User: The target is acylphosphatase from Candidatus Marinimicrobia: MKINVKMTVQGVVQGVGFRYFAMRKAAMFQVFGFVQNLDNGDVYIEAEGEEGLVNDFVREIQIGPMFGTVTDVIKNRSEKLVGYHRFEVRF

The starting nanobody, numbered sequentially along the chain: QVQLQESGGGLVQPGGSLTLSCAASGYTSGILVMGWFRQAPGKENEGVAAIKIRTGTLTYADSVKGRFTISRDNAKDTVYLRMNSLKPEDTAIYYCASTVRIRGTNIGILYWGQGTQVTVSS

In silico complex, binder last:
């Protein structure tokens, strides 16, 4: 069972290796999608894959990289898939 | 600006111990997180341990839990990494690092030092 989760990550999350952290965790949980810095200082992520693995990925995003601070994650879960085949950094 | 100065690296036998230190200077009032990461030859860098300055929250990489301890000197802007039960796999350049908030934003700047070599070899 596959799901898609869209996330807006808030806190001290840019400039702290967040995009690299997200790529590493996406590989670990076989999640596809992308990560992107937003102009307002937030990080935006789309993650798609097996529900249990996506849920584990989301949990890791809520923790964040060692040198960052995640204060909130706004999530939108869907069963409608985009069809990502890789996880990438978008600019 | 924040400057970070590491010391304490060296050569040690497997099972041995070392303590690294890192002194911060400059704009230290903006520091949110201090800690360590390491870079081993042919491997990606790895966060090792960190302390969140305001809360005292400690975080460790799974690979070092139970062996490494991060601590902070409350009277100085200095953190320590006590490394016990060292293994050849711990061989790396260890960098002190800190996260400083850009005032009025949710954007961090990551500062790090020049690194100190730790070699664990028989």
């Amino acid at each position: 069972m596959k799901i898609n989760v869209k996330m807006t990550v808030q806190g001290v999350v840019q400039g702290v290796g967040f995009r690299y952290f997200a790529m590493r965790k996406a590989a670990m949980f076989q999640v596809f999608g992308f990560v992107q810095n937003l102009d307002n200082g937030d990080v935006y992520i789309e993650a798609e894959g097996e529900e249990g693995l996506v849920n584990d990925f989301v949990r890791e995003i809520q923790i964040g990289p060692m040198f960052g601070t995640v204060t909130d994650v706004i999530k939108n879960r869907s069963e409608k898939l985009v069809g990502y085949h890789r996880f990438e950094v978008r600019f | 600006q924040v400057q970070l100065q590491e010391s304490g690296g060296g050569l040690v036998q497997p099972g041995g111990s070392l303590t690294l230190s890192c002194a911060a200077s400059g704009y230290t009032s903006g520091i949110l997180v201090m800690g360590w990461f390491r870079q081993a030859p042919g491997k990606e860098n790895e966060g090792v341990a960190a302390i969140k300055i305001r809360t005292g929250t400690l975080t460790y990489a799974d690979s070092v839990k139970g062996r490494f301890t991060i601590s902070r000197d409350n009277a100085k802007d200095t953190v320590y990494l006590r490394m016990n039960s060292l293994k050849p796999e711990d061989t790396a350049i260890y960098y002190c690092a800190s996260t400083v908030r850009i005032r009025g934003t949710n954007i961090g700047i990551l500062y790090w030092g020049q690194g100190t070599q730790v070699t664990v070899s028989s």

All structures and binding effects here are computed, not measured.

The first step changes the nanobody with M34→I in CDR1 and L110→M in CDR3. M34 grazes target F67, and L110 rests against it. Is predicted binding weaker or stronger?

Expert: Stronger in the prediction, so this becomes the best design so far. I34 still only grazes F67, while M110 contacts both F67 and target V16. Methionine's longer, flexible chain may cover more of this hydrophobic patch, though neither change is tested alone.

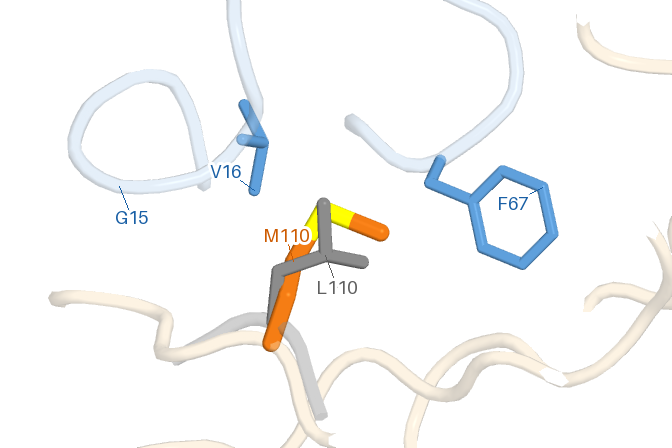
L110→M beside target G15, V16 and F67, with the old side chain gray, the new one orange and target residues blue. Each close-up shows one of several predicted models, with close polar atoms joined by dashes; the discussion ignores those that don't recur across predictions.

User: Next is I109→P in CDR3, where isoleucine makes no lasting target contact. How does this variant compare with the best design so far?

Expert: It is predicted to bind far more weakly, and is dropped. Proline makes no lasting contact either, and neighboring G108 loses its backbone hydrogen bond with target Q14. The rigid ring probably distorts this stretch of loop.

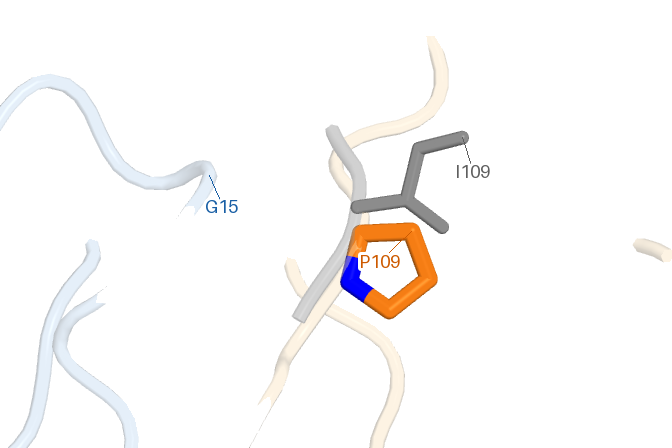
I109→P near target G15.

User: Say whether I107→L with I109→Y raises binding. In CDR3, I107 brushes target V12, Q14 and G41, while I109 has no steady partner.

Expert: It doesn't; predicted binding falls. L107 sits against Q14 and G41, and Y109 skims target G15. These closer contacts don't explain the decline.

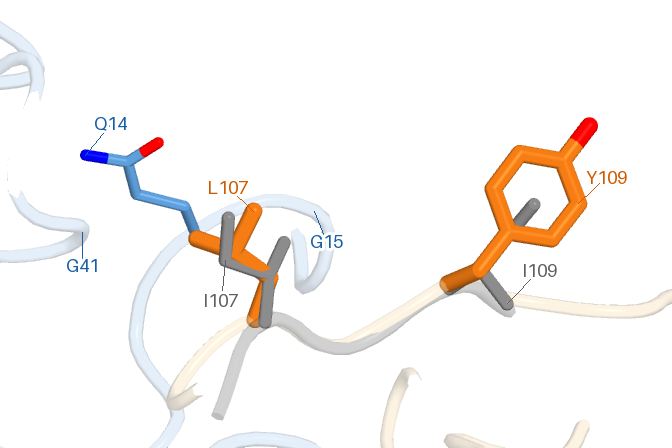
I107→L and I109→Y with target Q14, G15 and G41.

User: Would T59→Y, T99→M and N106→W be worth keeping? T59 in CDR2 touches target M66. In CDR3, T99 hydrogen-bonds to the target's F67 backbone, and N106 brushes target G11 and V12.

Expert: No, modelled binding declines sharply. Y59 still touches M66, M99 meets V12, and W106 lies against target G11, V12 and T71. Binder K52 gains a hydrogen bond to the target's P65 backbone. However, the hydrogen bonds from binder positions 99 and 108 disappear, along with M110's contact with V16. The added bulk plausibly displaces CDR3.

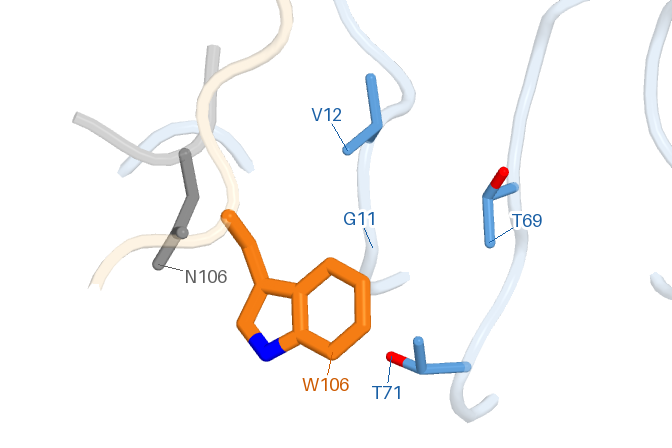
N106→W with target G11, V12, T69 and T71.

User: In CDR1, L32 leans on target V12 and G35 grazes target F67. Weaker or stronger with L32→S and G35→D?

Expert: Much weaker by prediction, with no reliable bound arrangement. Serine may give up hydrophobic contact while aspartate puts a charge near an aromatic ring, and either could be responsible.

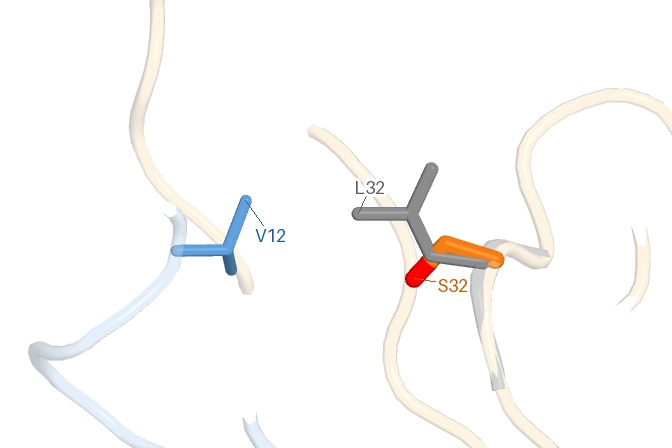
L32→S near target V12, with the variant overlaid on the earlier design's pose.

User: Describe binding with T99→L and M110→L. T99 hydrogen-bonds to the target's F67 backbone, and M110 contacts target V16 and F67.

Expert: It is expected to be far weaker than in the best design so far, and the placement becomes uncertain. The starting design accommodates L110, so suspicion falls more on L99, which lacks the hydroxyl for that hydrogen bond.

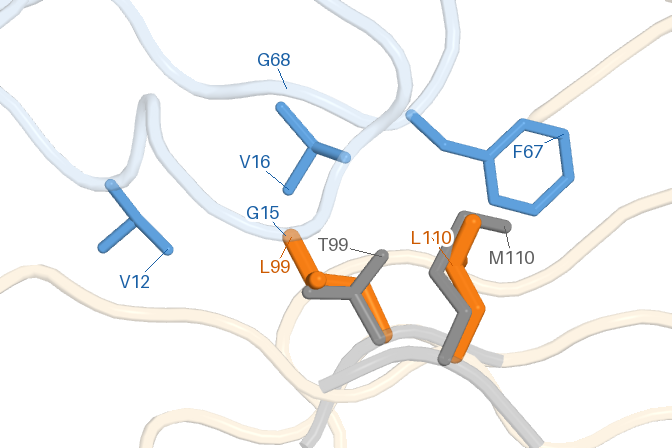
T99→L and M110→L with target V12, G15, V16, F67 and G68.

User: Do K52→N, A97→S and N106→L raise binding? K52 in CDR2 skims target G68 and T69, A97 in CDR3 sits against target F67, and N106 brushes target G11 and V12.

Expert: They don't; they lower it in the prediction. N52 skims only T69, while S97 and L106 keep their predecessors' contacts. A polar serine may suit the F67 ring less well, but such similar contacts leave the cause unclear.

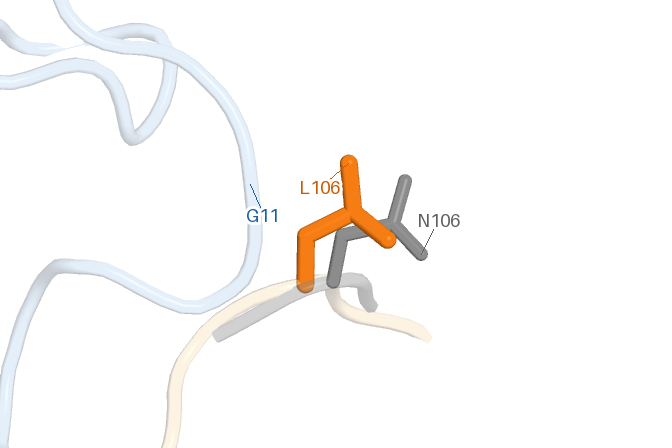
N106→L near target G11.

User: Are T99→S and I107→F worth adopting? T99 bonds to the target's F67 backbone, and I107 lightly touches target V12, Q14 and G41.

Expert: No, computed binding declines. S99 preserves the hydrogen bond and also rests against F67, while F107 presses on Q14 and G41. The contacts offer no clear reason, although both replacements for I107 so far come in designs predicted to be weaker.

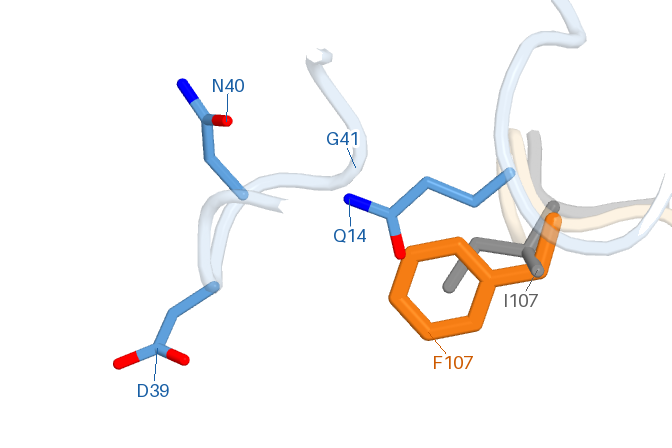
I107→F with target Q14, D39, N40 and G41.

User: Weaker or stronger with G35→I alone, replacing the glycine that grazes target F67?

Expert: Far weaker, the prediction says, and no dependable complex emerges. With both aspartate and isoleucine faring badly here, space is a likelier problem than polarity. Glycine may leave the room that F67 needs.

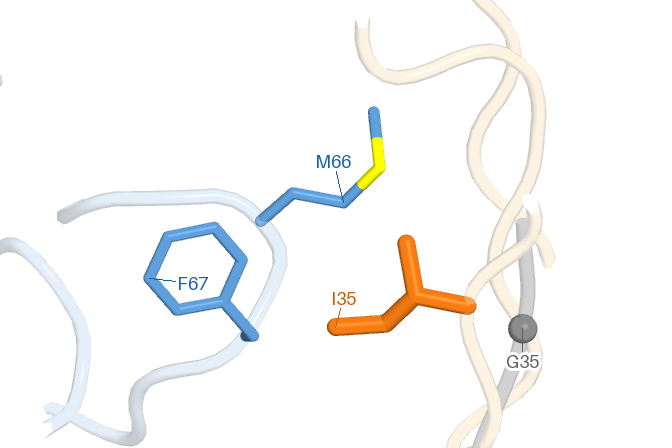
G35→I near target M66 and F67.

User: How does N106→F alone compare? The asparagine brushes target G11 and V12.

Expert: It is predicted to bind more weakly than the best design so far. Phenylalanine makes only the same faint contacts, so the ring apparently finds no pocket to fill.

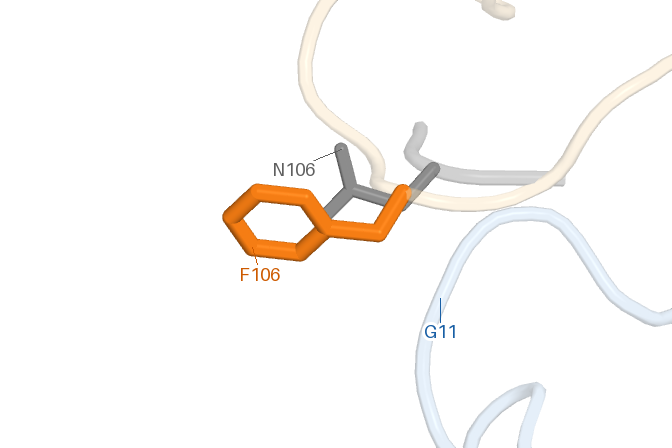
N106→F near target G11.

User: Say whether A97→L with G108→D raises binding. A97 sits against target F67, and G108 forms a backbone hydrogen bond with target Q14.

Expert: It doesn't; predicted binding drops steeply, with no trustworthy placement. Both changes enlarge small residues lying close to the target, so crowding at either site is plausible.

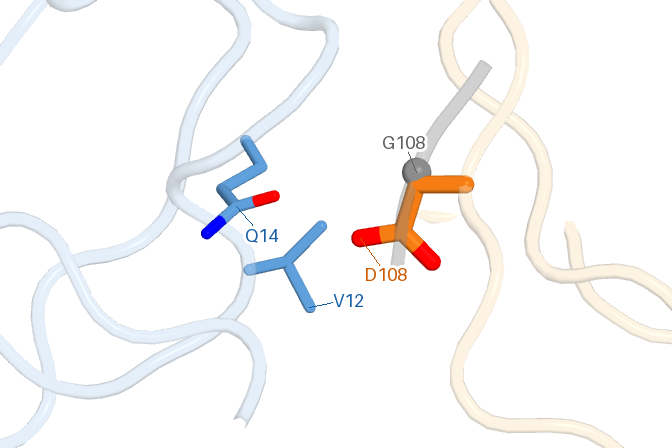
G108→D near target V12 and Q14, with the variant overlaid on the earlier design's pose.

User: Would N106→G be worth keeping? It removes the side chain that brushes target G11 and V12.

Expert: Yes, predicted binding improves, making this the best design so far. G106 forms backbone hydrogen bonds with target V13 and Q14. Binder R101 in CDR3 now rests on V12, while L32's contact there loosens. Glycine probably lets the loop fit closely along the target backbone, which would also explain why tryptophan, leucine and phenylalanine bring no apparent benefit.

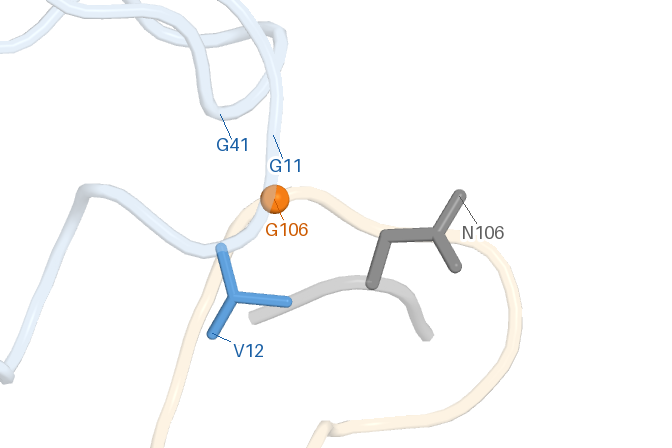
N106→G with target G11, V12 and G41.

User: Weaker or stronger with L32→I, V33→I and V100→T? In CDR1, L32 now only grazes target V12, and V33 contacts target F67. V100 in CDR3 has no steady partner.

Expert: Stronger, as modelled, and all three carry forward into the best design so far. I32 sits firmly against V12, I33 covers target F67 and G68, and T100 still makes no lasting contact. Binder K52 loses a hydrogen bond it had to the G68 backbone. Better hydrophobic fit may outweigh that loss, but no single change can be credited.

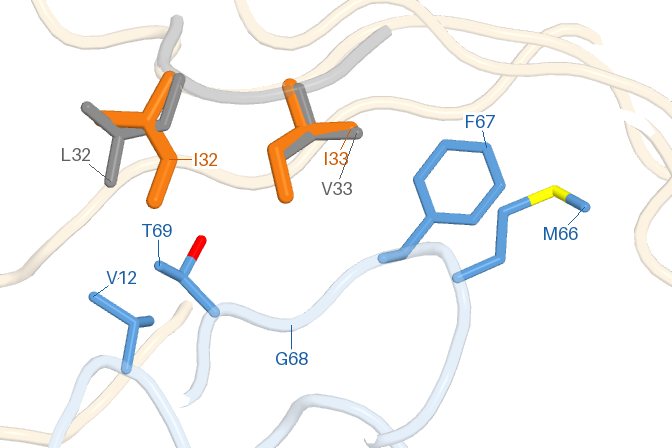
V33→I and L32→I with target V12, M66, F67, G68 and T69.

User: Describe the effect of S98→W in CDR3, where serine just reaches target F67.

Expert: Predicted binding is weaker than for the best design so far. Tryptophan finds no steady partner, binder framework residue F37 loses contact with F67, and binder T59 loses target M66. The large ring may disturb neighboring residues that hold this target loop.

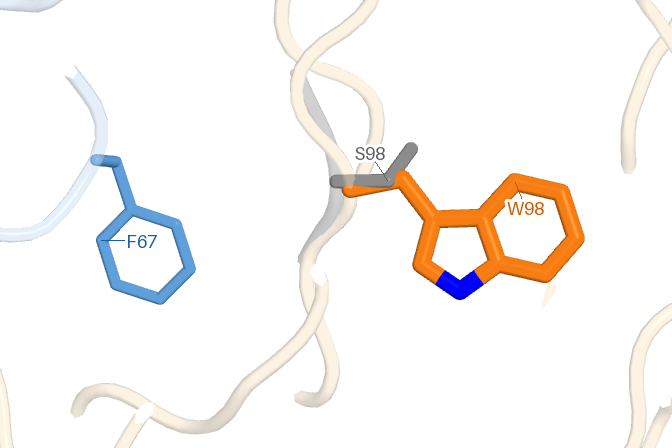
S98→W near target F67.

User: Does I33→Q with S98→Y raise binding? I33 covers target F67 and G68, and S98 grazes F67.

Expert: It doesn't; computed binding is much lower. Q33 keeps both contacts and hydrogen-bonds to target T69 and the F67 backbone, and binder K52 regains its bond to G68. Yet Y98 has no steady partner, and binder F37 again loses F67. The new hydrogen bonds may not repay the cost of burying a polar group and fitting an aromatic ring at 98.

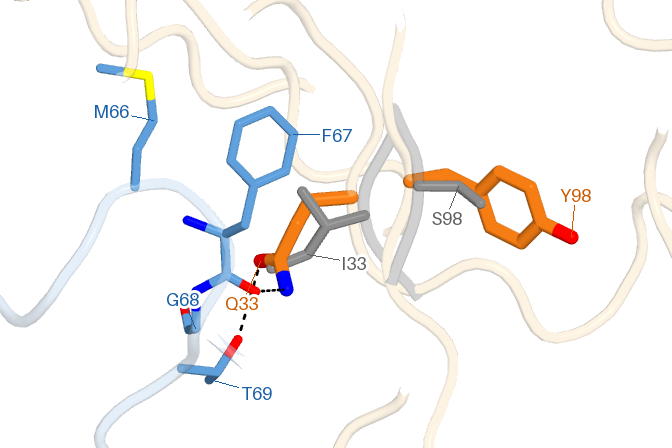
I33→Q and S98→Y with target M66, F67, G68 and T69.

User: Would I34→F and R101→L be worth adopting? I34 grazes target F67, and R101 rests on target V12.

Expert: No, binding is expected to decline. Both replacements keep those contacts, but binder F37 loses F67, and G106 loses its backbone bonds with target V13 and Q14. The harm seems indirect, perhaps through shifted binder loops.

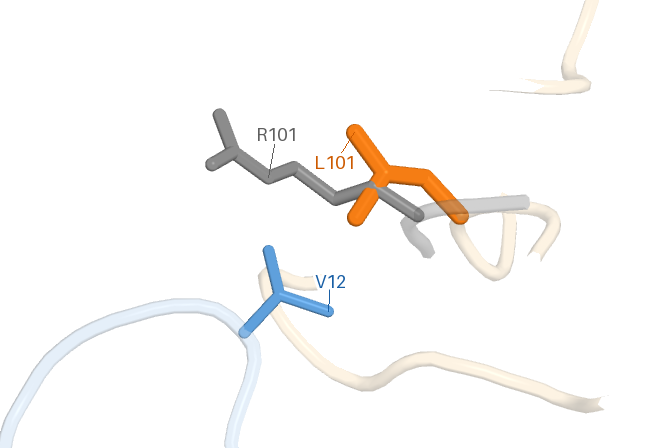
R101→L beside target V12.

User: Weaker or stronger with T59→I, G106→S and G108→T? T59 touches target M66. G106 bonds backbone to backbone with target V13 and Q14, and G108 with Q14.

Expert: Far weaker in the prediction, with no credible bound structure. Replacing both glycines could obstruct the close backbone pairing, though I59 may contribute too.

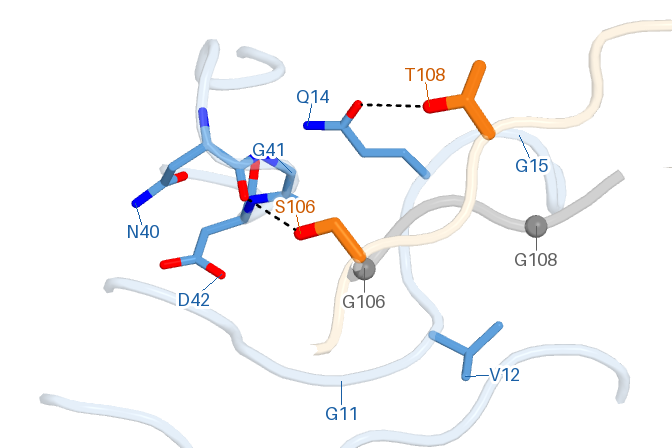
G106→S and G108→T with target G11, V12, Q14, G15, N40, G41 and D42.

User: How does the variant with I33→T, A50→L and S98→I compare? I33 covers target F67 and G68, A50 in CDR2 contacts target M66 and F67, and S98 grazes F67.

Expert: It is predicted to bind far more weakly than the best design so far, and its position on the target is unresolved. All three changes lie around F67, where threonine may reduce hydrophobic cover while leucine and isoleucine crowd the site.

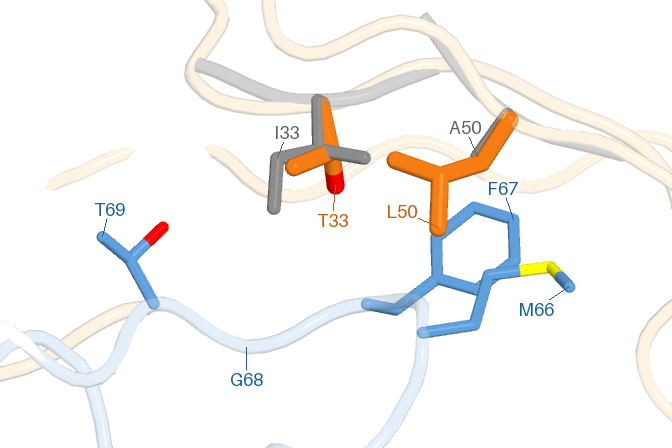
I33→T and A50→L near target M66, F67, G68 and T69, with the variant overlaid on the earlier design's pose.

User: Which design is best overall?

Expert: The one combining L32→I, V33→I, M34→I, V100→T, N106→G and L110→M. It is predicted to bind far better than the starting nanobody, with a confidently modelled interface.

Its sequence is: QVQLQESGGGLVQPGGSLTLSCAASGYTSGIIIIGWFRQAPGKENEGVAAIKIRTGTLTYADSVKGRFTISRDNAKDTVYLRMNSLKPEDTAIYYCASTTRIRGTGIGIMYWGQGTQVTVSS

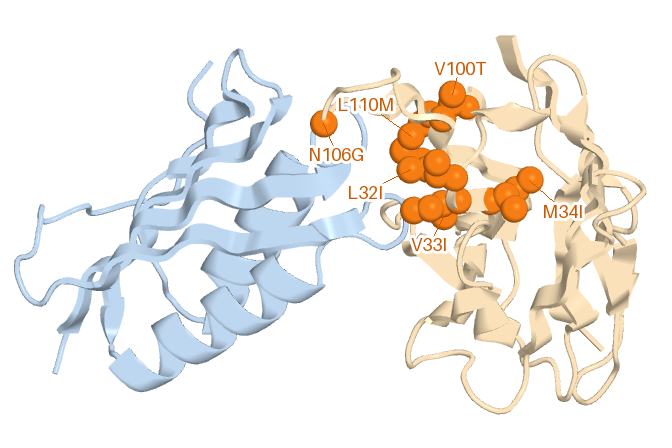
The final complex, with the target pale blue, the binder pale orange and side chains that differ from the start as orange spheres.

User: What does this target want from a binder?

Expert: The predictions favor a snug hydrophobic seat for target F67, formed by binder I33, F37, A50, A97 and M110, with a hydroxyl at T99 bonding to the F67 backbone. M110 also reaches target V16, and A50 and T59 meet target M66.

Along the target's other loop, they favor glycines at binder 106 and 108 for backbone pairing with V13 and Q14, with I107 against Q14 and with I32 and R101 against V12. Binder framework residue E44, never varied, adds a hydrogen bond to Y20 and a salt bridge to R24 on a target helix.

They disfavor filling in G35, proline at 109 and aromatic rings at 98 or 106. Enlarging A50, A97 or G108, or removing the hydroxyl at 99, also looks risky, though those changes appear only in combinations. Added contacts tend not to help predicted binding when they come at the expense of the fit around F67 or the backbone pairing.